A phenylalanine on a target helix, with an isoleucine and a methionine nearby, marks one end of this binding site, where hydrophobic side chains are interspersed with lysines and bordered by loops. The target is a DNA repair protein from Bacteroidota, possibly one domain of it, and the binder is a 67-residue helical minibinder. Every structure and outcome described here is computed, not measured.

Target sequence: METLQIQNDLLNISEIKISYQPKFKASERPQISCSKQGYEIMKAYWNVDTIAFQEEFKILLLNRNNRLLGVYHVGTGGMSGVVVDAKLVFCAALKAAASSIMLFHNHPSGNLKPSTADIQITNRLVQIGKFMDMPILDHIIITPDDGYYSFADEGLI

Starting binder: DDLAQEKRKLRRAIRVFGGEDDAEFFEELVREVMADFAAEHDIDPDDAEETAEEVLDELREFLARND

In silico complex, binder last:
Amino acid sequence: METLQIQNDLLNISEIKISYQPKFKASERPQISCSKQGYEIMKAYWNVDTIAFQEEFKILLLNRNNRLLGVYHVGTGGMSGVVVDAKLVFCAALKAAASSIMLFHNHPSGNLKPSTADIQITNRLVQIGKFMDMPILDHIIITPDDGYYSFADEGLI
Amino acid sequence: DDLAQEKRKLRRAIRVFGGEDDAEFFEELVREVMADFAAEHDIDPDDAEETAEEVLDELREFLARND
């Protein structure tokens, strides 16, 4: 059994802000049934001014019907050191009453291939998600260009 | 039924987030989540508060065993 690691950062629940971007009418919350639909929503949401300049990690929070509840920006950072705090991911999901989660991050360079660190954090979040009954449905890498890498499509999830 | 499912998720979260360093944060999370959940699902606020206290009692028991 893998040891769960939680960053020793001071957390305040009021600092966890879930946004509903991209903006949709409440009566027409997007339903996400495949990796491409998740990609299209998050790519439209992603700030075009940052996608080529810095690595960001974001999640989509979904209800039982796989409809979008919100988007949460988990963190910003480079490839060295810890990029994702699992505590923030699952606290945001609990706060939104989510049933499942999709993970996203960008590679400013345009390289779609996941790093070893990307694979390791994904595996850890998948294991926590199974335990929490809040499964990680996919991890999608985006770039400034068209296209994406899906962990689920490639069989890594 | 929905309340029971939410309670189960929060109870499982104790084992992920229930360490001494995070206990105050997790207590706030439980109370906020249950209040928001009750409002979203038209659940009696008193029932949601009781559920939150049940989860928090389990957290306190968890912390006592790990001392």

Substitutions are always in the binder. Each trial is compared with the reference, the best design up to that point.

## Trial 1

E6W/E28K/F37M changes three peripheral residues: E6 grazes target L94, E28 rests on target I13, and F37 brushes target A97. The design ranks about the same and is not kept. W6 lies against target L94 and A97, while K28 and M37 make no lasting contact. Gains and losses may cancel, or these positions may matter little.

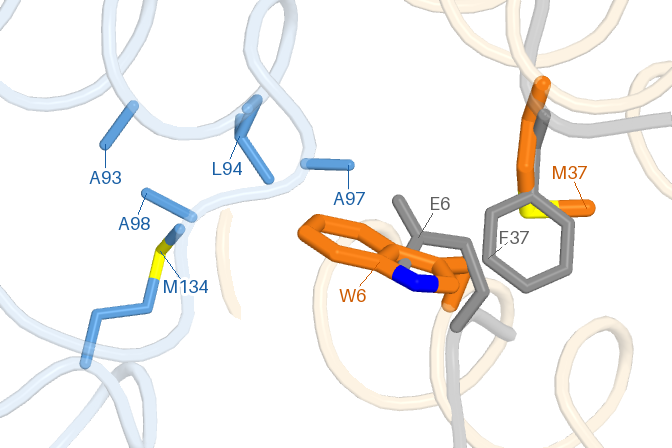
E6W and F37M near target L94 and A97, with old side chains in gray, new ones in orange and target residues in blue. The close-ups each come from a single predicted structure, whose polar contacts are dashed; the description keeps to bonds found in a majority of the models.

## Trial 2

K9R/V16I alters helix 1, where K9 lies on target M134 and hydrogen-bonds to the target's A98 backbone, and V16 touches target I128. The design ranks better and becomes the reference. R9 keeps both contacts and adds target L94, and I16 sits on target F131 and M132. Both larger side chains plausibly cover more hydrophobic surface, though their contributions cannot be separated.

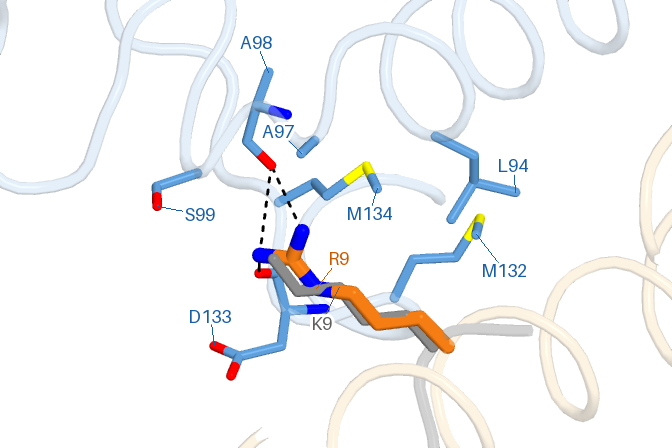
K9R beside target L94, A98 and M134.

## Trial 3

R9Q/F26V/E32F replaces the arginine at the target's A98 loop, a ring lying on target K87 and C91, and a glutamate just within reach of target I13 and K95. By the model, this variant is far less likely to bind, and it has no reliable placement. Shortening two contacting side chains is a possible cause.

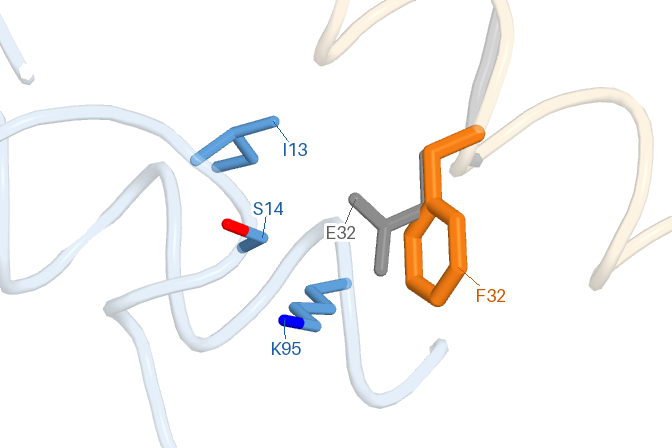
E32F laid onto the earlier pose, near target I13, S14 and K95.

## Trial 4

In I16V/D22N, the outgoing I16 covers target F131 and M132, and D22 forms a salt bridge with target K87. The modelled interaction gets weaker. V16 touches target I128 and F131 but not M132, and neutral N22 only skims K87. Either the smaller side chain or the lost charge pair could be responsible.

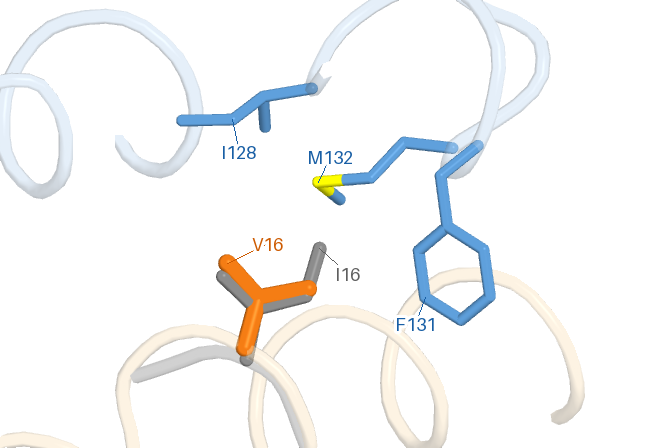
I16V among target I128, F131 and M132.

## Trial 5

R9K/E28R restores the lysine where R9 contacts target L94, A98 and M134, and reverses the charge of E28, next to target I13. The predicted effect is negative. K9 retains only L94. R28 still meets I13, but binder F25 and L29 lose some target contacts. Arginine's broader hydrogen-bonding group may suit the loop better, although R28 could share the blame.

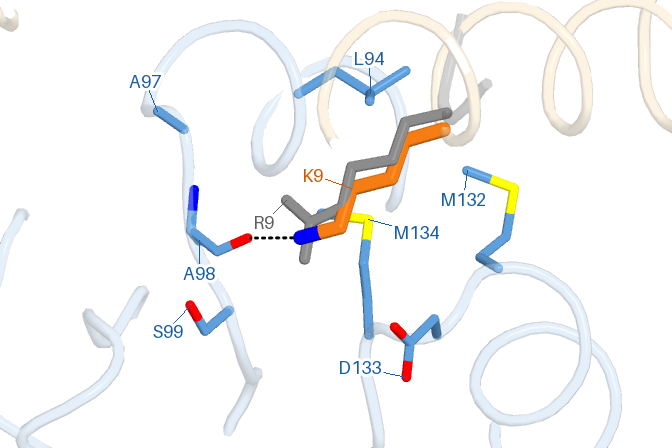
R9K facing target L94, A98 and M134.

## Trial 6

R12P/V33D removes R12, which lies across target F131 and M132 and hydrogen-bonds to the F131 backbone, and V33, which contacts target L94. The variant ranks far lower, and the model cannot dock it with confidence. Proline tends to disrupt a helix, and aspartate is a poor partner for leucine, so both are suspect.

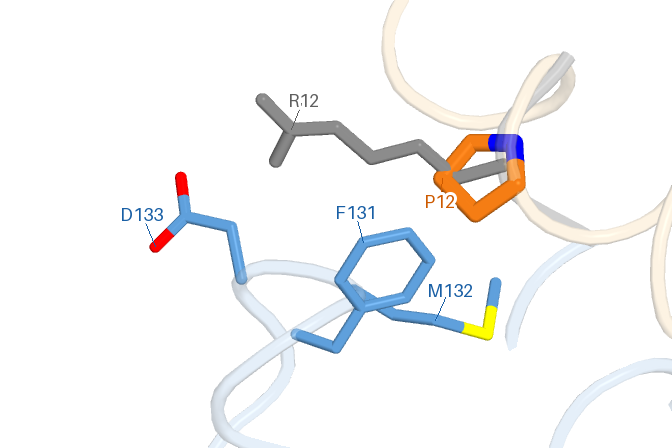
R12P laid onto the earlier pose, beside target F131, M132 and D133.

## Trial 7

I16L/F17L puts leucine at two neighboring positions. I16 rests on target F131 and M132, and F17 spans target A86, K87, F90 and I128. The design ranks much worse, with no dependable binding pose. Since both positions stay hydrophobic, size and shape probably matter here as well.

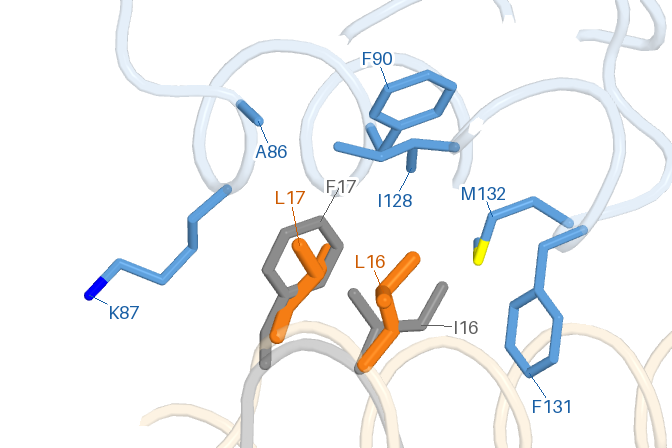
F17L and I16L with target A86, K87, F90, I128, F131 and M132.

## Trial 8

F17L/E28Y/E32L exchanges the same ring, along with the glutamates near target I13 and K95. The predicted effect is strongly negative, and the binder's position becomes uncertain. F17L is common to this trial and the previous one, which suggests, without proving, that leucine cannot fill the ring's place.

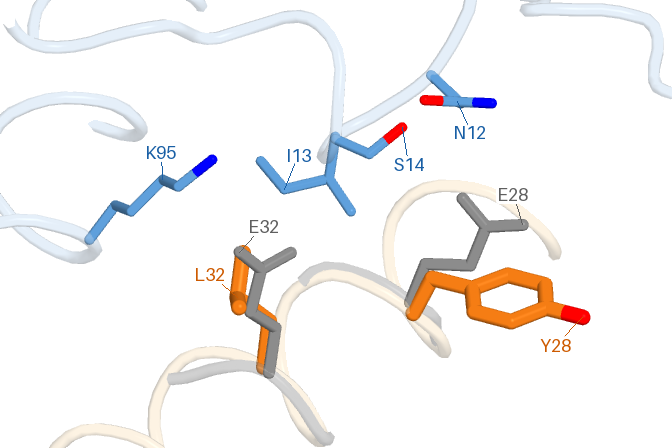
E32L and E28Y laid onto the earlier pose, near target N12, I13, S14 and K95.

## Trial 9

R12L/F25S/V33Y affects three patches: R12 binds at target F131 and M132, V33 at target L94, and F25 touches target N12, I13, I16, K87 and C91. The model finds this design much less likely to bind and gives no trustworthy complex. Serine would leave much of the F25 patch bare, leucine cannot make a side-chain hydrogen bond, and tyrosine may crowd L94.

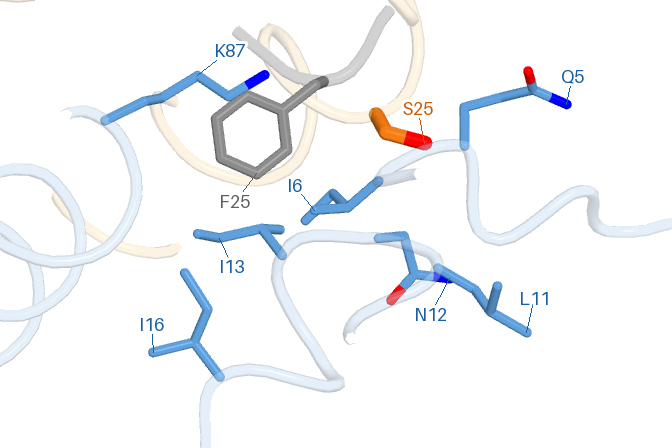
F25S laid onto the earlier pose, with target N12, I13, I16 and K87.

## Trial 10

F25I/E32Q replaces that broadly contacting ring and neutralizes the glutamate bordering target I13 and K95. The design ranks lower. I25 reaches only target L10 and I13, Q32 remains marginal, and binder F17 loses target A86 and I128. The smaller side chain at 25 may let the binder shift, but the lost charge may also count.

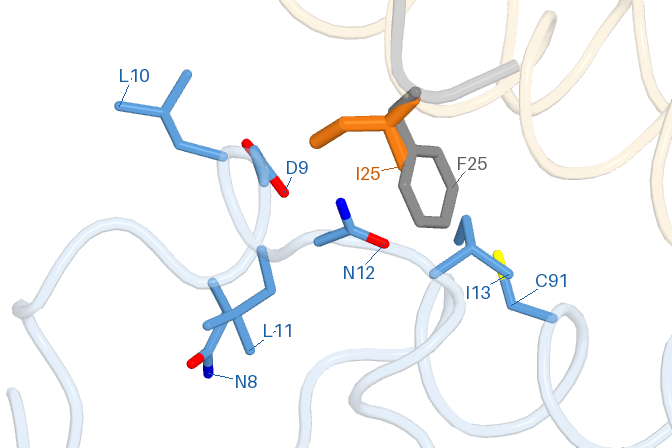
F25I near target L10, N12, I13 and C91.

## Trial 11

R9L/F17E/F26Y changes R9 at the target's A98 loop, F17 beside target F90 and I128, and F26 on target K87 and C91. The modelled interaction is far weaker, and no credible pose emerges. Putting a carboxylate in a largely hydrophobic site is probably costly, as is giving up the R9 hydrogen bond.

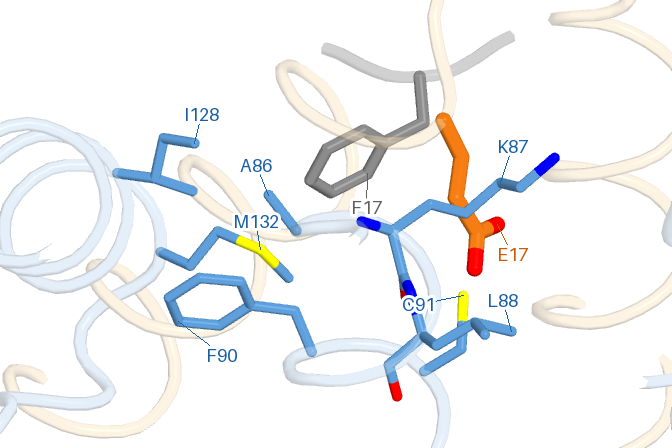
F17E laid onto the earlier pose, among target A86, K87, F90 and I128.

## Trial 12

E6L/E28R/V33E swaps E6, at the fringe of target L94, E28, on target I13, and V33, directly against L94. This combination ranks worse. L6 finds no stable partner, R28 just reaches target E15, and E33 contacts target K95 instead of L94. Uncovering the leucine may cost more than the nearby opposite charges return.

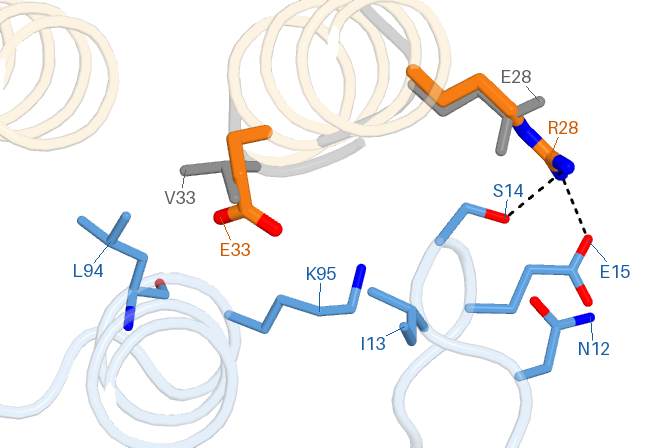
E28R and V33E near target I13, E15, L94 and K95.

## Trial 13

L29V/E32Y shortens L29, which contacts target I13 and C91, and puts a ring in place of the glutamate near target K95. The variant is much less likely to bind, by the model, which cannot place it reliably. Valine may fall short of C91, and tyrosine removes a negative charge next to the lysine.

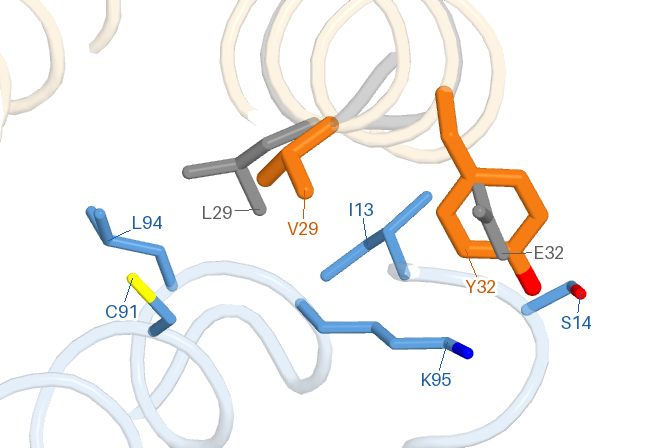
E32Y and L29V laid onto the earlier pose, with target I13, C91 and K95.

## Trial 14

E6Q/D21E/E40N changes three acidic residues: E6 and E40 graze target L94 and A97 respectively, and D21 has no regular target contact. The predicted effect is positive, and all three enter the reference. Q6 hydrogen-bonds to the target's L94 backbone, while E21 and N40 make no consistent contact. Binder Q5 gains a hydrogen bond to target D133, and binder L10 meets L94. Unlike glutamate, glutamine can donate a hydrogen bond to a carbonyl, making Q6 a plausible but unconfirmed cause.

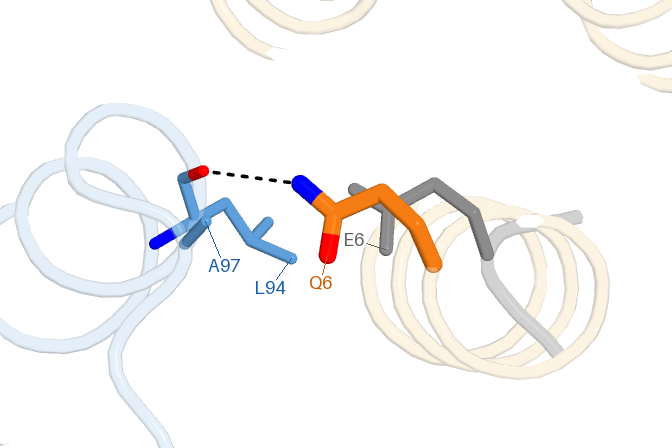
E6Q beside target L94 and A97.

## Trial 15

Q5N/R12K shortens Q5, now bonded to target D133, and replaces the arginine on target F131 and M132. The ranking is essentially unchanged, and the reference stays. N5 loses its contact, but K12 reproduces the packing and backbone hydrogen bond of R12. The D133 bond appears dispensable, and either long basic residue seems to serve at 12.

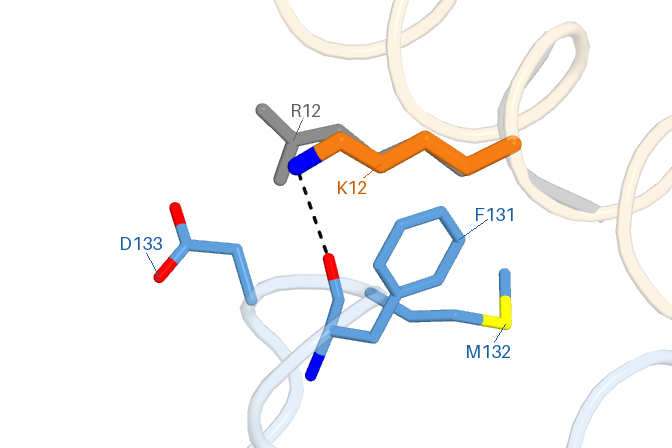
R12K against target F131, M132 and D133.

## Trial 16

R9F/E32V removes polar contacts on two helices. In this reference, R9 hydrogen-bonds to the backbone of target A98 and D133 and lies on M134, while E32 forms a salt bridge with target K95. The design ranks far worse and lacks a convincing pose. Neither replacement can make those polar contacts, which likely explains the drop.

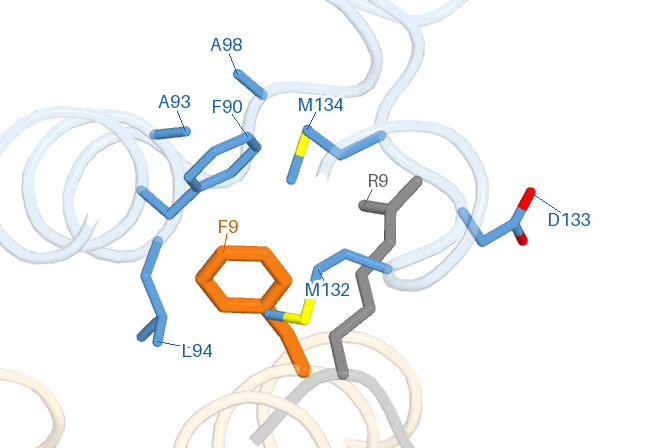
R9F near target L94, A98, D133 and M134.

## Trial 17

R9M/E32Q/F37T changes the same two residues, plus F37 at the edge of target A97. The modelled interaction weakens greatly. M9 packs against target L94 and M134 without hydrogen bonds, Q32 hardly reaches target K95, and T37 loses contact. Packing at 9 seems unable to make up for the missing polar contacts, though three changes are mixed here.

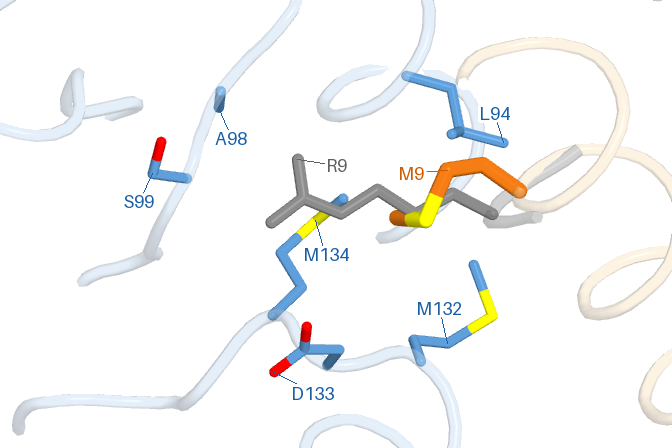
R9M with target L94, A98, D133 and M134.

## Trial 18

A13F/R15Q enlarges A13, which touches only target M132, and replaces R15, which has no persistent target contact. The design ranks far higher and becomes the reference. F13 contacts target K87, F90, C91, L94 and M132, and Q15 rests on target F131. Binder F17 gives up F90, and binder E20 takes over the K87 salt bridge from D22, despite approaching target D85. The ring probably fills a hydrophobic space that alanine left empty, although Q15 may contribute.

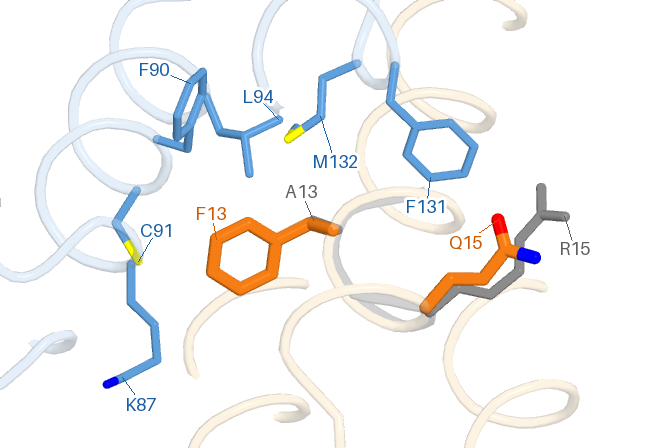
A13F and R15Q among target K87, F90, C91, L94, F131 and M132.

## Trial 19

L29E/L63V changes L29, which sits on target C91, and L63, in helix 3 and without steady target contact. The predicted effect is sharply negative. E29 only skims target C91 and K95, V63 remains out of contact, and binder R9 and L10 lose target M132 and L94 respectively. A charge at a hydrophobic contact is the likelier cause, but V63 could affect the binder's own fold.

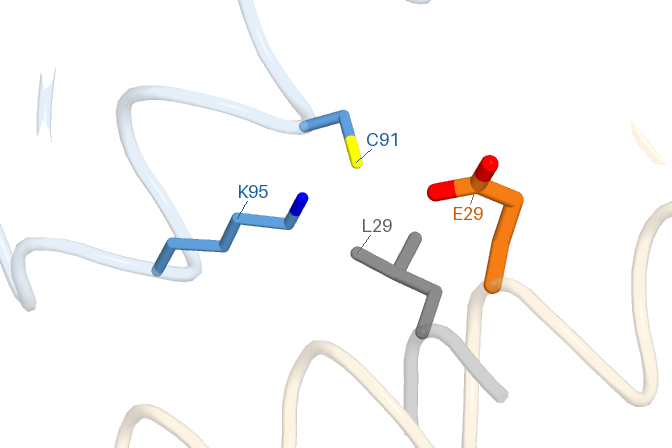
L29E near target C91 and K95.

## What the target wants

The best design comes from trial 18 and carries E6Q/K9R/A13F/R15Q/V16I/D21E/E40N. It ranks far above the start, with a confidently predicted interface.

Final binder: DDLAQQKRRLRRFIQIFGGEEDAEFFEELVREVMADFAANHDIDPDDAEETAEEVLDELREFLARND

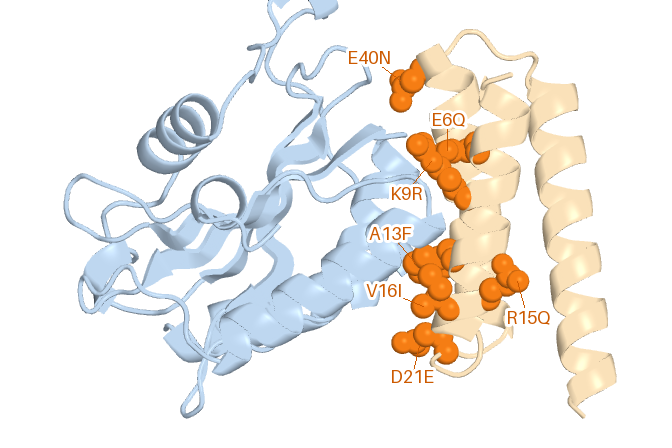
The final complex, with the target in pale blue, the binder in pale orange and side chains that differ from the start as orange spheres.

The predictions favor a hydrophobic center on helix 1: F13 against target F90, C91, L94 and M132, F17 against target A86, K87 and I128, and I16 on target F131 and M132. Helix 2 extends it with L29 on target C91 and V33 on target L94. Phenylalanine at binder position 25 is favored in earlier references, although it is not among the final contacts.

Around that center, the model prefers side chains that hydrogen-bond to the target's backbone: arginine at 9, arginine or lysine at 12, and probably glutamine at 6. Acidic residues complement the target's lysines, with binder E20 and E21 at K87 and binder E32 and D36 at K95.

Most substitutions were tested in combination, so the warnings are inferences. The predictions disfavor uncharged residues at binder positions 9 and 32, smaller side chains at 17 and 25, acids at 17, 29 and 33, and proline within helix 1.